A nanobody against a DUF1311 protein from Enterobacter

A glutamate stands on a helix of the target, a DUF1311 domain-containing protein from Enterobacter, with hydrophobic side chains to one side and an aspartate and an arginine close by. A nanobody settling here has to accommodate greasy surface and both signs of charge. No binding was measured: every structure and effect described comes from a prediction model.

Target sequence: MKVIYQKIYTIIESRNVPDVAKNFELAQKSWLVSRENWCDVQGFMIGSPMYSVFRMDMNISRVDDLNDLLDQIQN

Starting nanobody: EVQLVESGGGLVQPGGSLRLSCAASGFTLSDYTMAWFRQAPGKEREFVAESYDEDRTHYGASVVGRFTMSRDDSKNTVYLQMNSLRAEDTAVYYCAAVDQWDDGFNDGYWGQGTLVTVSS

In silico complex, binder last:
């Protein structure tokens, strides 16, 4: 996840768009909060404290989204 | 250099209380999920508690309601308050840290452990 994020951030930074770079950083920070809140809901409602599995599933989906964005901005 | 140093282990009677500390150095605690694990002789390492941040804490089923984990990011320290201790709580207790982006502790940092013995 971090490697893909840094590649995207480097491209945004190279285009001298500081407001977009701030929004990208905030978007990722907010996503991490959302990941944790969703894992809490799953853990309490399902009764399964398998938080590392829940995080892994969400991380895989986020990596796909970040790769899609990277593909769009490299072209 | 990253280090995690546990302290506060010792001998305690059943029903007693003990407070463990884990001092972190070489990284900023606020970027890390912190956890406590324990390993009893002849058993696999068991999840005890984790703290993603000051607001989000989770407990293993065997300790919920008896143990309280807290963190003080300004002191780079986490704590485990253990109440109503039982013989089954006898183990080496480990502090662990992993980046908040990650999903588990396998690639994280680990302390050397502190021994807790619960015996009459």
């Amino acid at each position: 996840m971090k490697v893909i994020y840094q590649k995207i951030y480097t491209i945004i930074e190279s285009r001298n768009v500081p407001d977009v770079a701030k929004n990208f950083e905030l978007a990722q920070k907010s996503w991490l909060v959302s990941r944790e809140n969703w894992c809490d809901v799953q853990g309490f409602m399902i009764g399964s404290p398998m938080y590392s599995v829940f995080r892994m599933d969400m991380n895989i989906s986020r990596v796909d989204d970040l790769n899609d964005l990277l593909d769009q901005i490299q072209n | 250099e990253v280090q995690l140093v546990e302290s506060g282990g010792g001998l305690v009677q059943p029903g007693g209380s003990l407070r463990l500390s884990c001092a972190a150095s070489g990284f900023t605690l606020s970027d890390y999920t912190m956890a406590w694990f324990r390993q009893a002789p002849g058993k696999e390492r068991e999840f005890v508690a984790e703290s993603y941040d000051e607001d989000r804490t989770h407990y293993g089923a065997s300790v919920v309601g008896r143990f309280t984990m807290s963190r003080d990011d300004s002191k780079n320290t986490v704590y485990l308050q253990m109440n109503s201790l039982r013989a089954e709580d006898t183990a080496v207790y480990y502090c662990a840290a992993v980046d908040q982006w990650d999903d588990g502790f396998n690639d994280g940092y680990w302390g050397q452990g502190t021994l807790v013995t619960v015996s009459s």

Numbering runs sequentially along each chain, not by an antibody scheme. That glutamate is the target's Glu36. The nanobody's CDR2 loop covers it and reaches Asn37, Asp40, Tyr51 and Arg55, while its CDR3 loop lies across the target's N-terminal residues, Leu32, Arg35 and the helix bearing Arg55, Met56 and Asn59. All substitutions are in the nanobody, and each variant is compared with its parent, the best design up to that point.

Tyr52Phe/His58Tyr/Asp99Glu is predicted to diminish binding. In CDR2, Phe52 keeps the tyrosine's contact with the target's Glu36 and adds Leu32, while Glu99 in CDR3 preserves a salt bridge to target Lys2. His58, however, hydrogen-bonds to target Asp40 and rests against Tyr51, and the larger Tyr58 does neither. That loss is a plausible cause, though the nanobody's Arg56 also slips off Glu36.

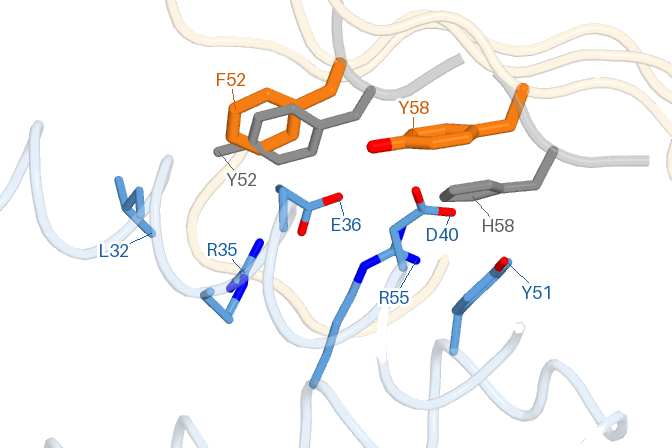
Tyr52Phe and His58Tyr near target Leu32, Glu36, Asp40 and Tyr51, with old side chains gray, new ones orange and target residues blue. Throughout, dashed lines are the polar contacts of just the one model drawn; the text goes by what most predictions agree on, which may be fewer bonds.

Tyr52Phe/His58Lys/Trp101Met ranks better and becomes the parent. Phe52 again reaches the target's Leu32. Lys58 keeps the Tyr51 contact and forms salt bridges with both Glu36 and Asp40, which probably outweighs its closeness to the positive Arg55. In CDR3, Met101 retains the tryptophan's packing on target Met1, Lys2, Tyr5 and Leu32 but gives up Gln28. A backbone hydrogen bond to target Arg35 passes from position 101 to Asp102. The lysine offers the clearest chemical gain, but the three substitutions cannot be separated.

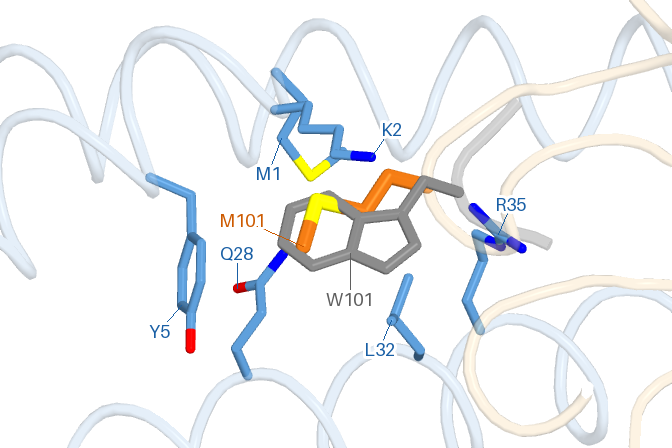
Trp101Met among target Met1, Lys2, Tyr5, Gln28 and Leu32.

With Phe52His/Arg56Tyr, computed binding goes down sharply, and the model can no longer place the nanobody reliably. In the parent, Phe52 covers the target's Leu32 and Glu36, while Arg56 leans on Val33 and hydrogen-bonds to Asn37. A smaller, polar ring may suit the leucine poorly, and tyrosine may be unable to copy arginine's flexible reach.

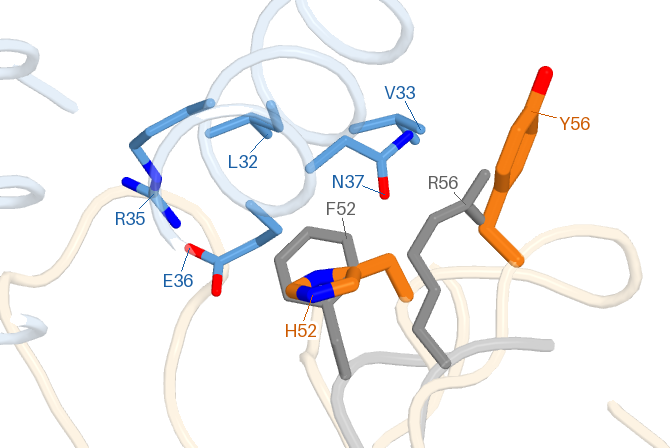
Phe52His and Arg56Tyr beside target Leu32, Val33, Glu36 and Asn37.

Asp31Glu/Tyr32Gly/Phe52Leu ranks far worse. No dependable complex emerges, so only the old contacts can guide us. In CDR1, Asp31 merely grazes target Lys29 and Tyr32 has no lasting contact, although replacing it with glycine could loosen the loop. Leu52 is still hydrophobic but lacks the flat face that phenylalanine lays over the target.

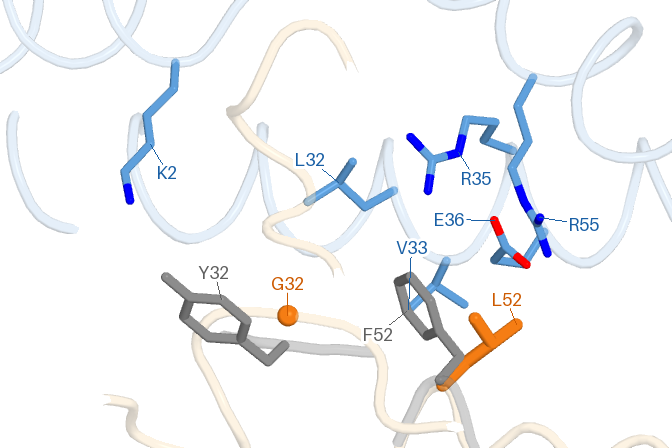
Phe52Leu and Tyr32Gly, overlaid on the parent's pose, with target Leu32, Val33 and Glu36.

Tyr32Thr/Phe52Ile/Asp53Pro is much less likely to bind, by the model, and its position on the target is unresolved. The ring at 52 again gives way to an aliphatic side chain. Its neighbor Asp53 only brushes target Val33, but proline there could bend CDR2, and the loss of Tyr32 may also contribute.

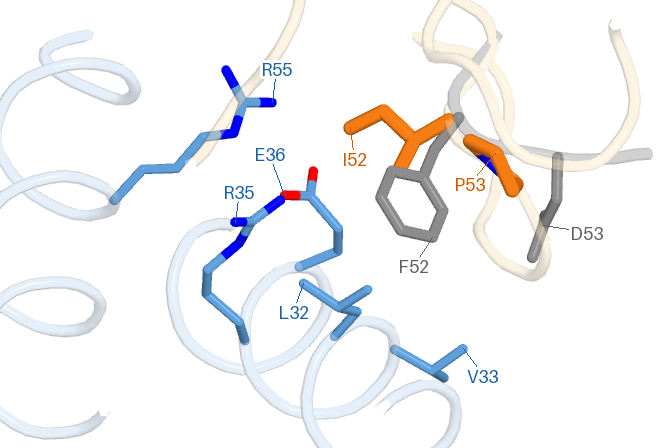
Phe52Ile and Asp53Pro, superimposed on the parent's pose, near target Leu32, Val33 and Glu36.

Gln100Phe/Met101Phe is expected to reduce affinity greatly, leaving no trustworthy binding mode. These CDR3 residues make backbone hydrogen bonds in the parent, Gln100 to target Arg35 and Met101 to Asn59. Size alone is an unlikely problem at 101, which first held tryptophan. Adjacent phenylalanines may instead shift the loop that positions those bonds.

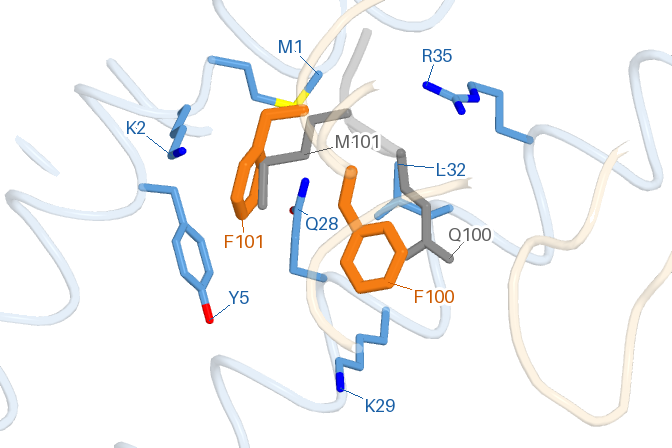
Met101Phe and Gln100Phe with target Met1, Lys2, Tyr5, Leu32 and Arg35.

For Tyr32Glu/Lys58Gln, computed binding falls steeply and the docking becomes uncertain. Neutral glutamine cannot reproduce the lysine's salt bridges to the target's Glu36 and Asp40. The nanobody also loses Tyr32, which may matter to its own structure despite having no steady partner on the target.

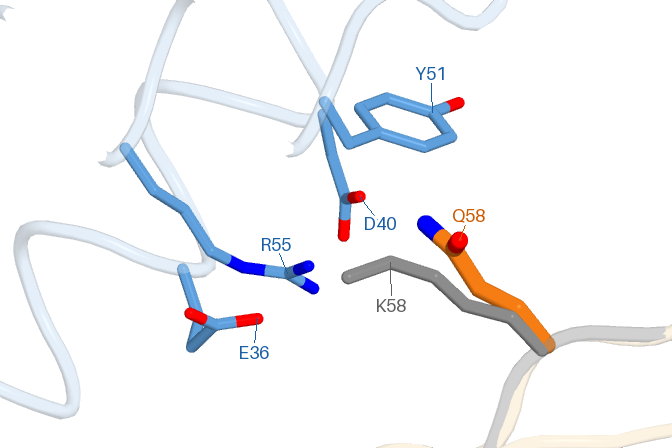
Lys58Gln, set on the parent's pose, facing target Glu36, Asp40, Tyr51 and Arg55.

Glu50Tyr/Asp99Tyr/Asp102Ser ranks far below the parent, with no convincing placement. It removes the acids that pair with the target's bases: Glu50 in CDR2 with Arg55, and Asp99 with Lys2. Tyr50 would end a repulsion from target Glu36, but that apparently does not compensate. Asp102 bonds to Arg35 through its backbone, so the serine's effect is harder to judge.

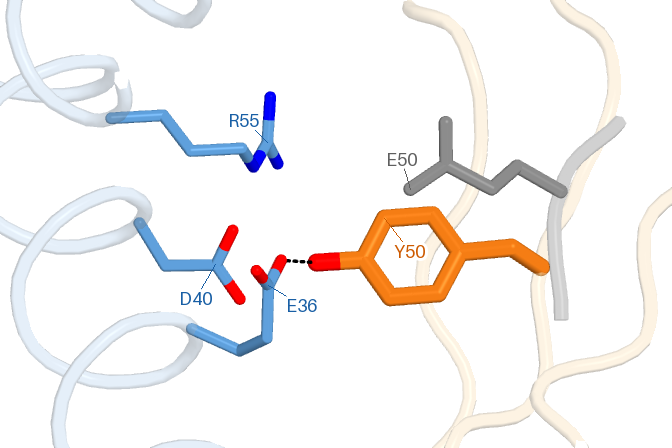
Glu50Tyr next to target Glu36, Asp40 and Arg55.

Arg56Gln/Asp99Glu/Asp103Gly is predicted to diminish binding severely. Gln56 only skims the target, losing arginine's hydrogen bond to Asn37 and its packing on Val33. Gly103 in CDR3 has no side chain to rest on target Arg55 and Met56, as the aspartate did. Glu99 still pairs with Lys2, so the other two substitutions are the likelier causes.

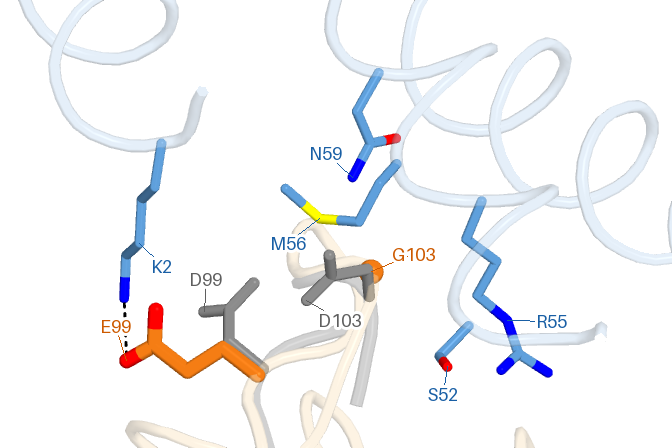
Asp103Gly and Asp99Glu with target Lys2, Arg55, Met56 and Asn59.

Phe52Tyr/Gln100Ser/Met101Phe is far less likely to bind, by the model, which settles on no clear arrangement. Position 52 returns to the tyrosine that missed target Leu32 in the starting design, and both CDR3 residues bonded to Arg35 and Asn59 at positions 100 and 101 change. Phe101 has now appeared in two large declines, which makes it suspect without isolating it.

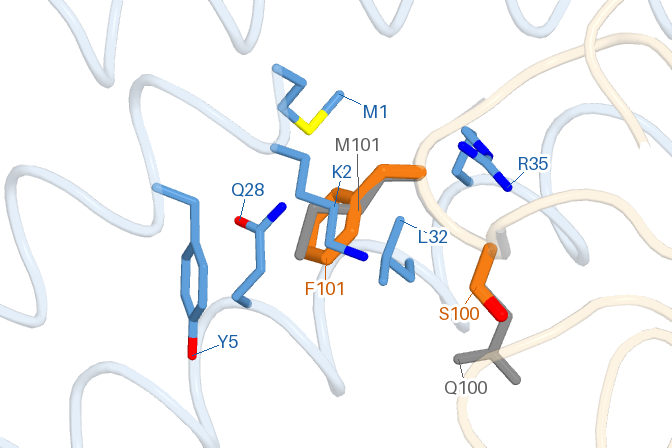
Met101Phe and Gln100Ser, placed on the parent's pose, near target Met1, Tyr5, Leu32 and Arg35.

Asp53Glu/Asp102Tyr ranks worse. Glu53 stays as peripheral as the aspartate, just brushing target Lys29 and Val33. Tyr102 loses the backbone hydrogen bond to Arg35 and makes only glancing contacts, while the nanobody's Arg56 comes away from Val33. The added bulk seems to find nothing to grip.

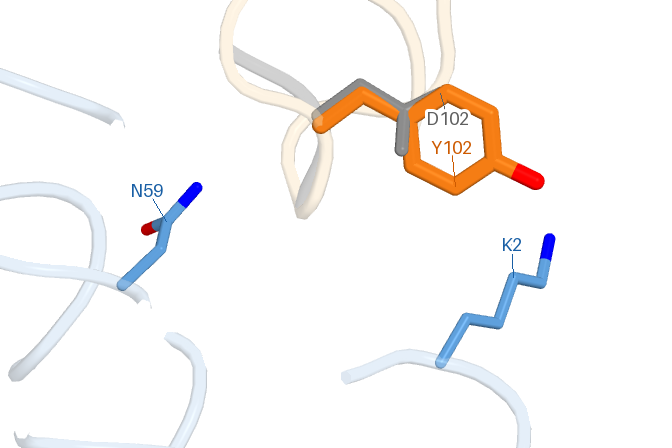
Asp102Tyr with target Lys2 and Asn59.

Val98Gly/Gln100Lys/Asp103Ser is expected to enhance affinity, and all three substitutions are carried forward. Ser103 keeps the packing on target Arg55 and Met56 and adds a backbone hydrogen bond to Arg55. Lys100 retains glutamine's backbone bond to Arg35, though Asp102 loses its own. Neither valine nor glycine at 98 has a steady target contact. CDR3 may simply settle more comfortably, but the contacts do not say which change matters.

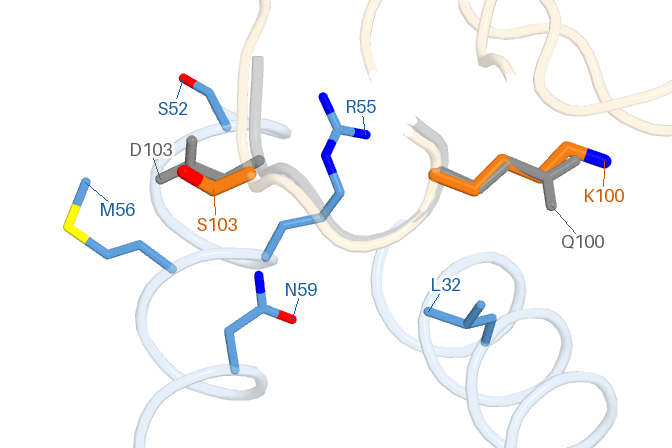
Asp103Ser and Gln100Lys near target Leu32, Arg55, Met56 and Asn59.

With Lys58Gln/Ser103Thr, computed binding goes down. Gln58 hydrogen-bonds to target Asp40 and still touches Tyr51, but loses the lysine's salt bridge and hydrogen bond to Glu36. Thr103 packs as serine did, without the backbone bond to Arg55, and the nanobody's framework Phe47 leaves Tyr51. The result fits a preference for positive charge at 58.

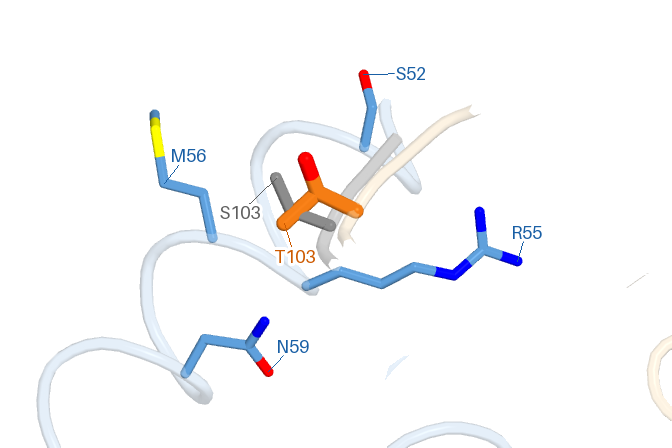
Ser103Thr against target Ser52, Arg55, Met56 and Asn59.

Leu29Phe/Glu50Asp is predicted to boost binding and takes over as the parent. Position 29 in CDR1 makes no persistent target contact with either residue. Asp50, like the longer glutamate, pairs with target Arg55 and lies near the like-charged Glu36. Asp102 regains its backbone bond to Arg35 while Ser103 loses its bond to Arg55. This even exchange does not explain the improvement.

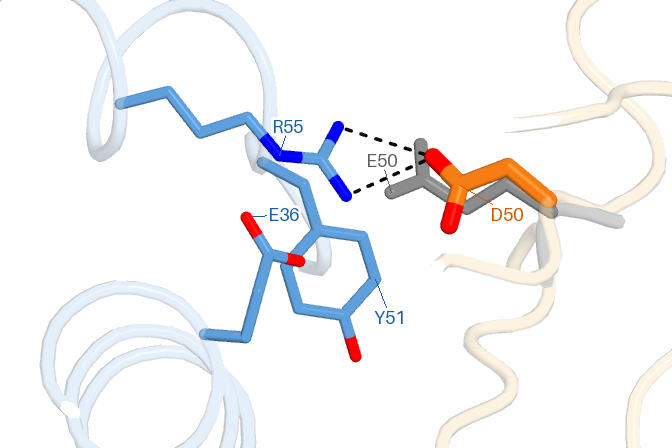
Glu50Asp beside target Glu36, Tyr51 and Arg55.

Phe52Gly/Lys58Ile/Ser103Thr ranks much worse and yields no credible complex. Glycine removes the ring that now spans the target's Leu32, Val33 and Glu36, and isoleucine offers a hydrocarbon to Glu36 and Asp40 where lysine offered a countercharge. Both losses look more serious than the extra methyl group at 103.

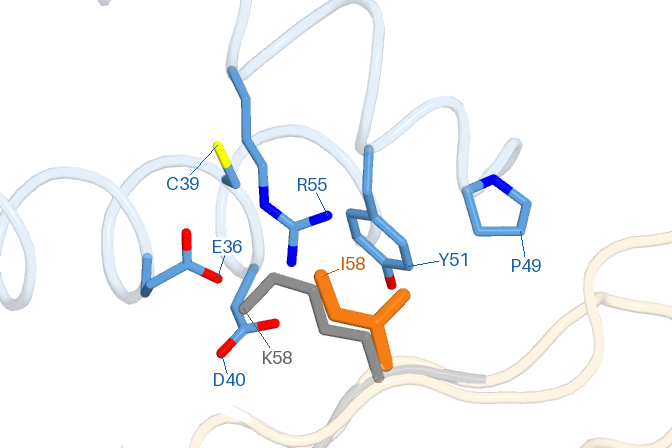
Lys58Ile, overlaid on the parent's pose, with target Glu36, Asp40, Tyr51 and Arg55.

Asp50Glu/Lys58His/Gly98Ala is expected to reduce affinity. Glu50 keeps the salt bridge to target Arg55, and Ala98, like glycine, has no steady contact. His58 hydrogen-bonds to Asp40 and touches Tyr51, but the lysine's salt bridges are gone, again suggesting that charge matters here. The nanobody's Arg56 also loses its contact with Val33, and Asp102 its bond to Arg35.

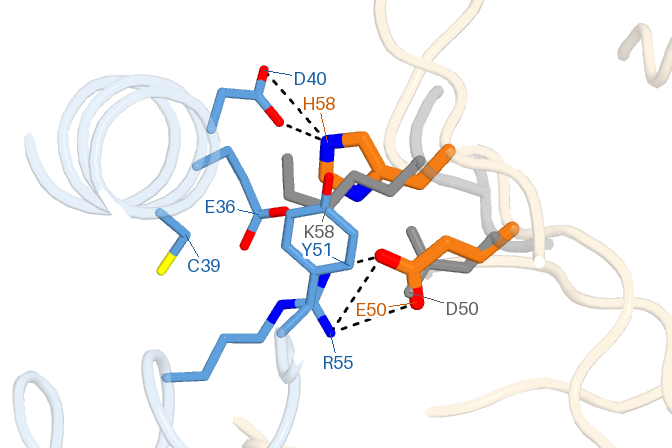
Lys58His and Asp50Glu near target Glu36, Asp40, Tyr51 and Arg55.

The best design overall is therefore the last parent, Leu29Phe/Glu50Asp/Tyr52Phe/His58Lys/Val98Gly/Gln100Lys/Trp101Met/Asp103Ser. It ranks far better than the starting nanobody, and its interface is predicted with confidence.

Final nanobody: EVQLVESGGGLVQPGGSLRLSCAASGFTFSDYTMAWFRQAPGKEREFVADSFDEDRTKYGASVVGRFTMSRDDSKNTVYLQMNSLRAEDTAVYYCAAGDKMDSGFNDGYWGQGTLVTVSS

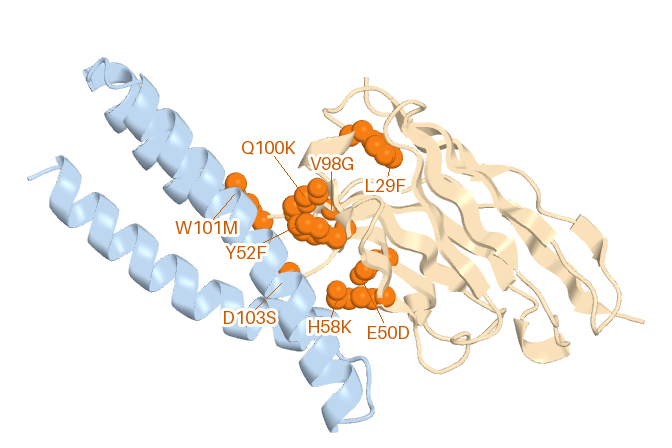
The whole final complex, with the target pale blue, the nanobody pale orange and side chains that differ from the start as orange spheres.

Because substitutions always came in groups, the preferences at single positions remain inferences. In CDR2, the predictions favor lysine at 58 to pair with the target's Glu36 and Asp40, phenylalanine at 52 to cover Leu32 and Val33, arginine at 56 to reach Asn37, and an acid at 50, aspartate in the best design, for Arg55. In CDR3, they favor an acid at 99 for target Lys2, methionine at 101 against Met1, Lys2 and Tyr5, and a small side chain such as serine at 103 on Arg55 and Met56. The backbone from 100 to 102 should stay placed to bond with the target's Arg35 and Asn59, while framework Phe47 and Ala61 rest on Tyr51 and Pro49. The predictions argue against giving up the charges at 50, 56, 58 and 99, replacing Phe52, stripping 103 to glycine, or introducing phenylalanine or tyrosine at 100 to 102.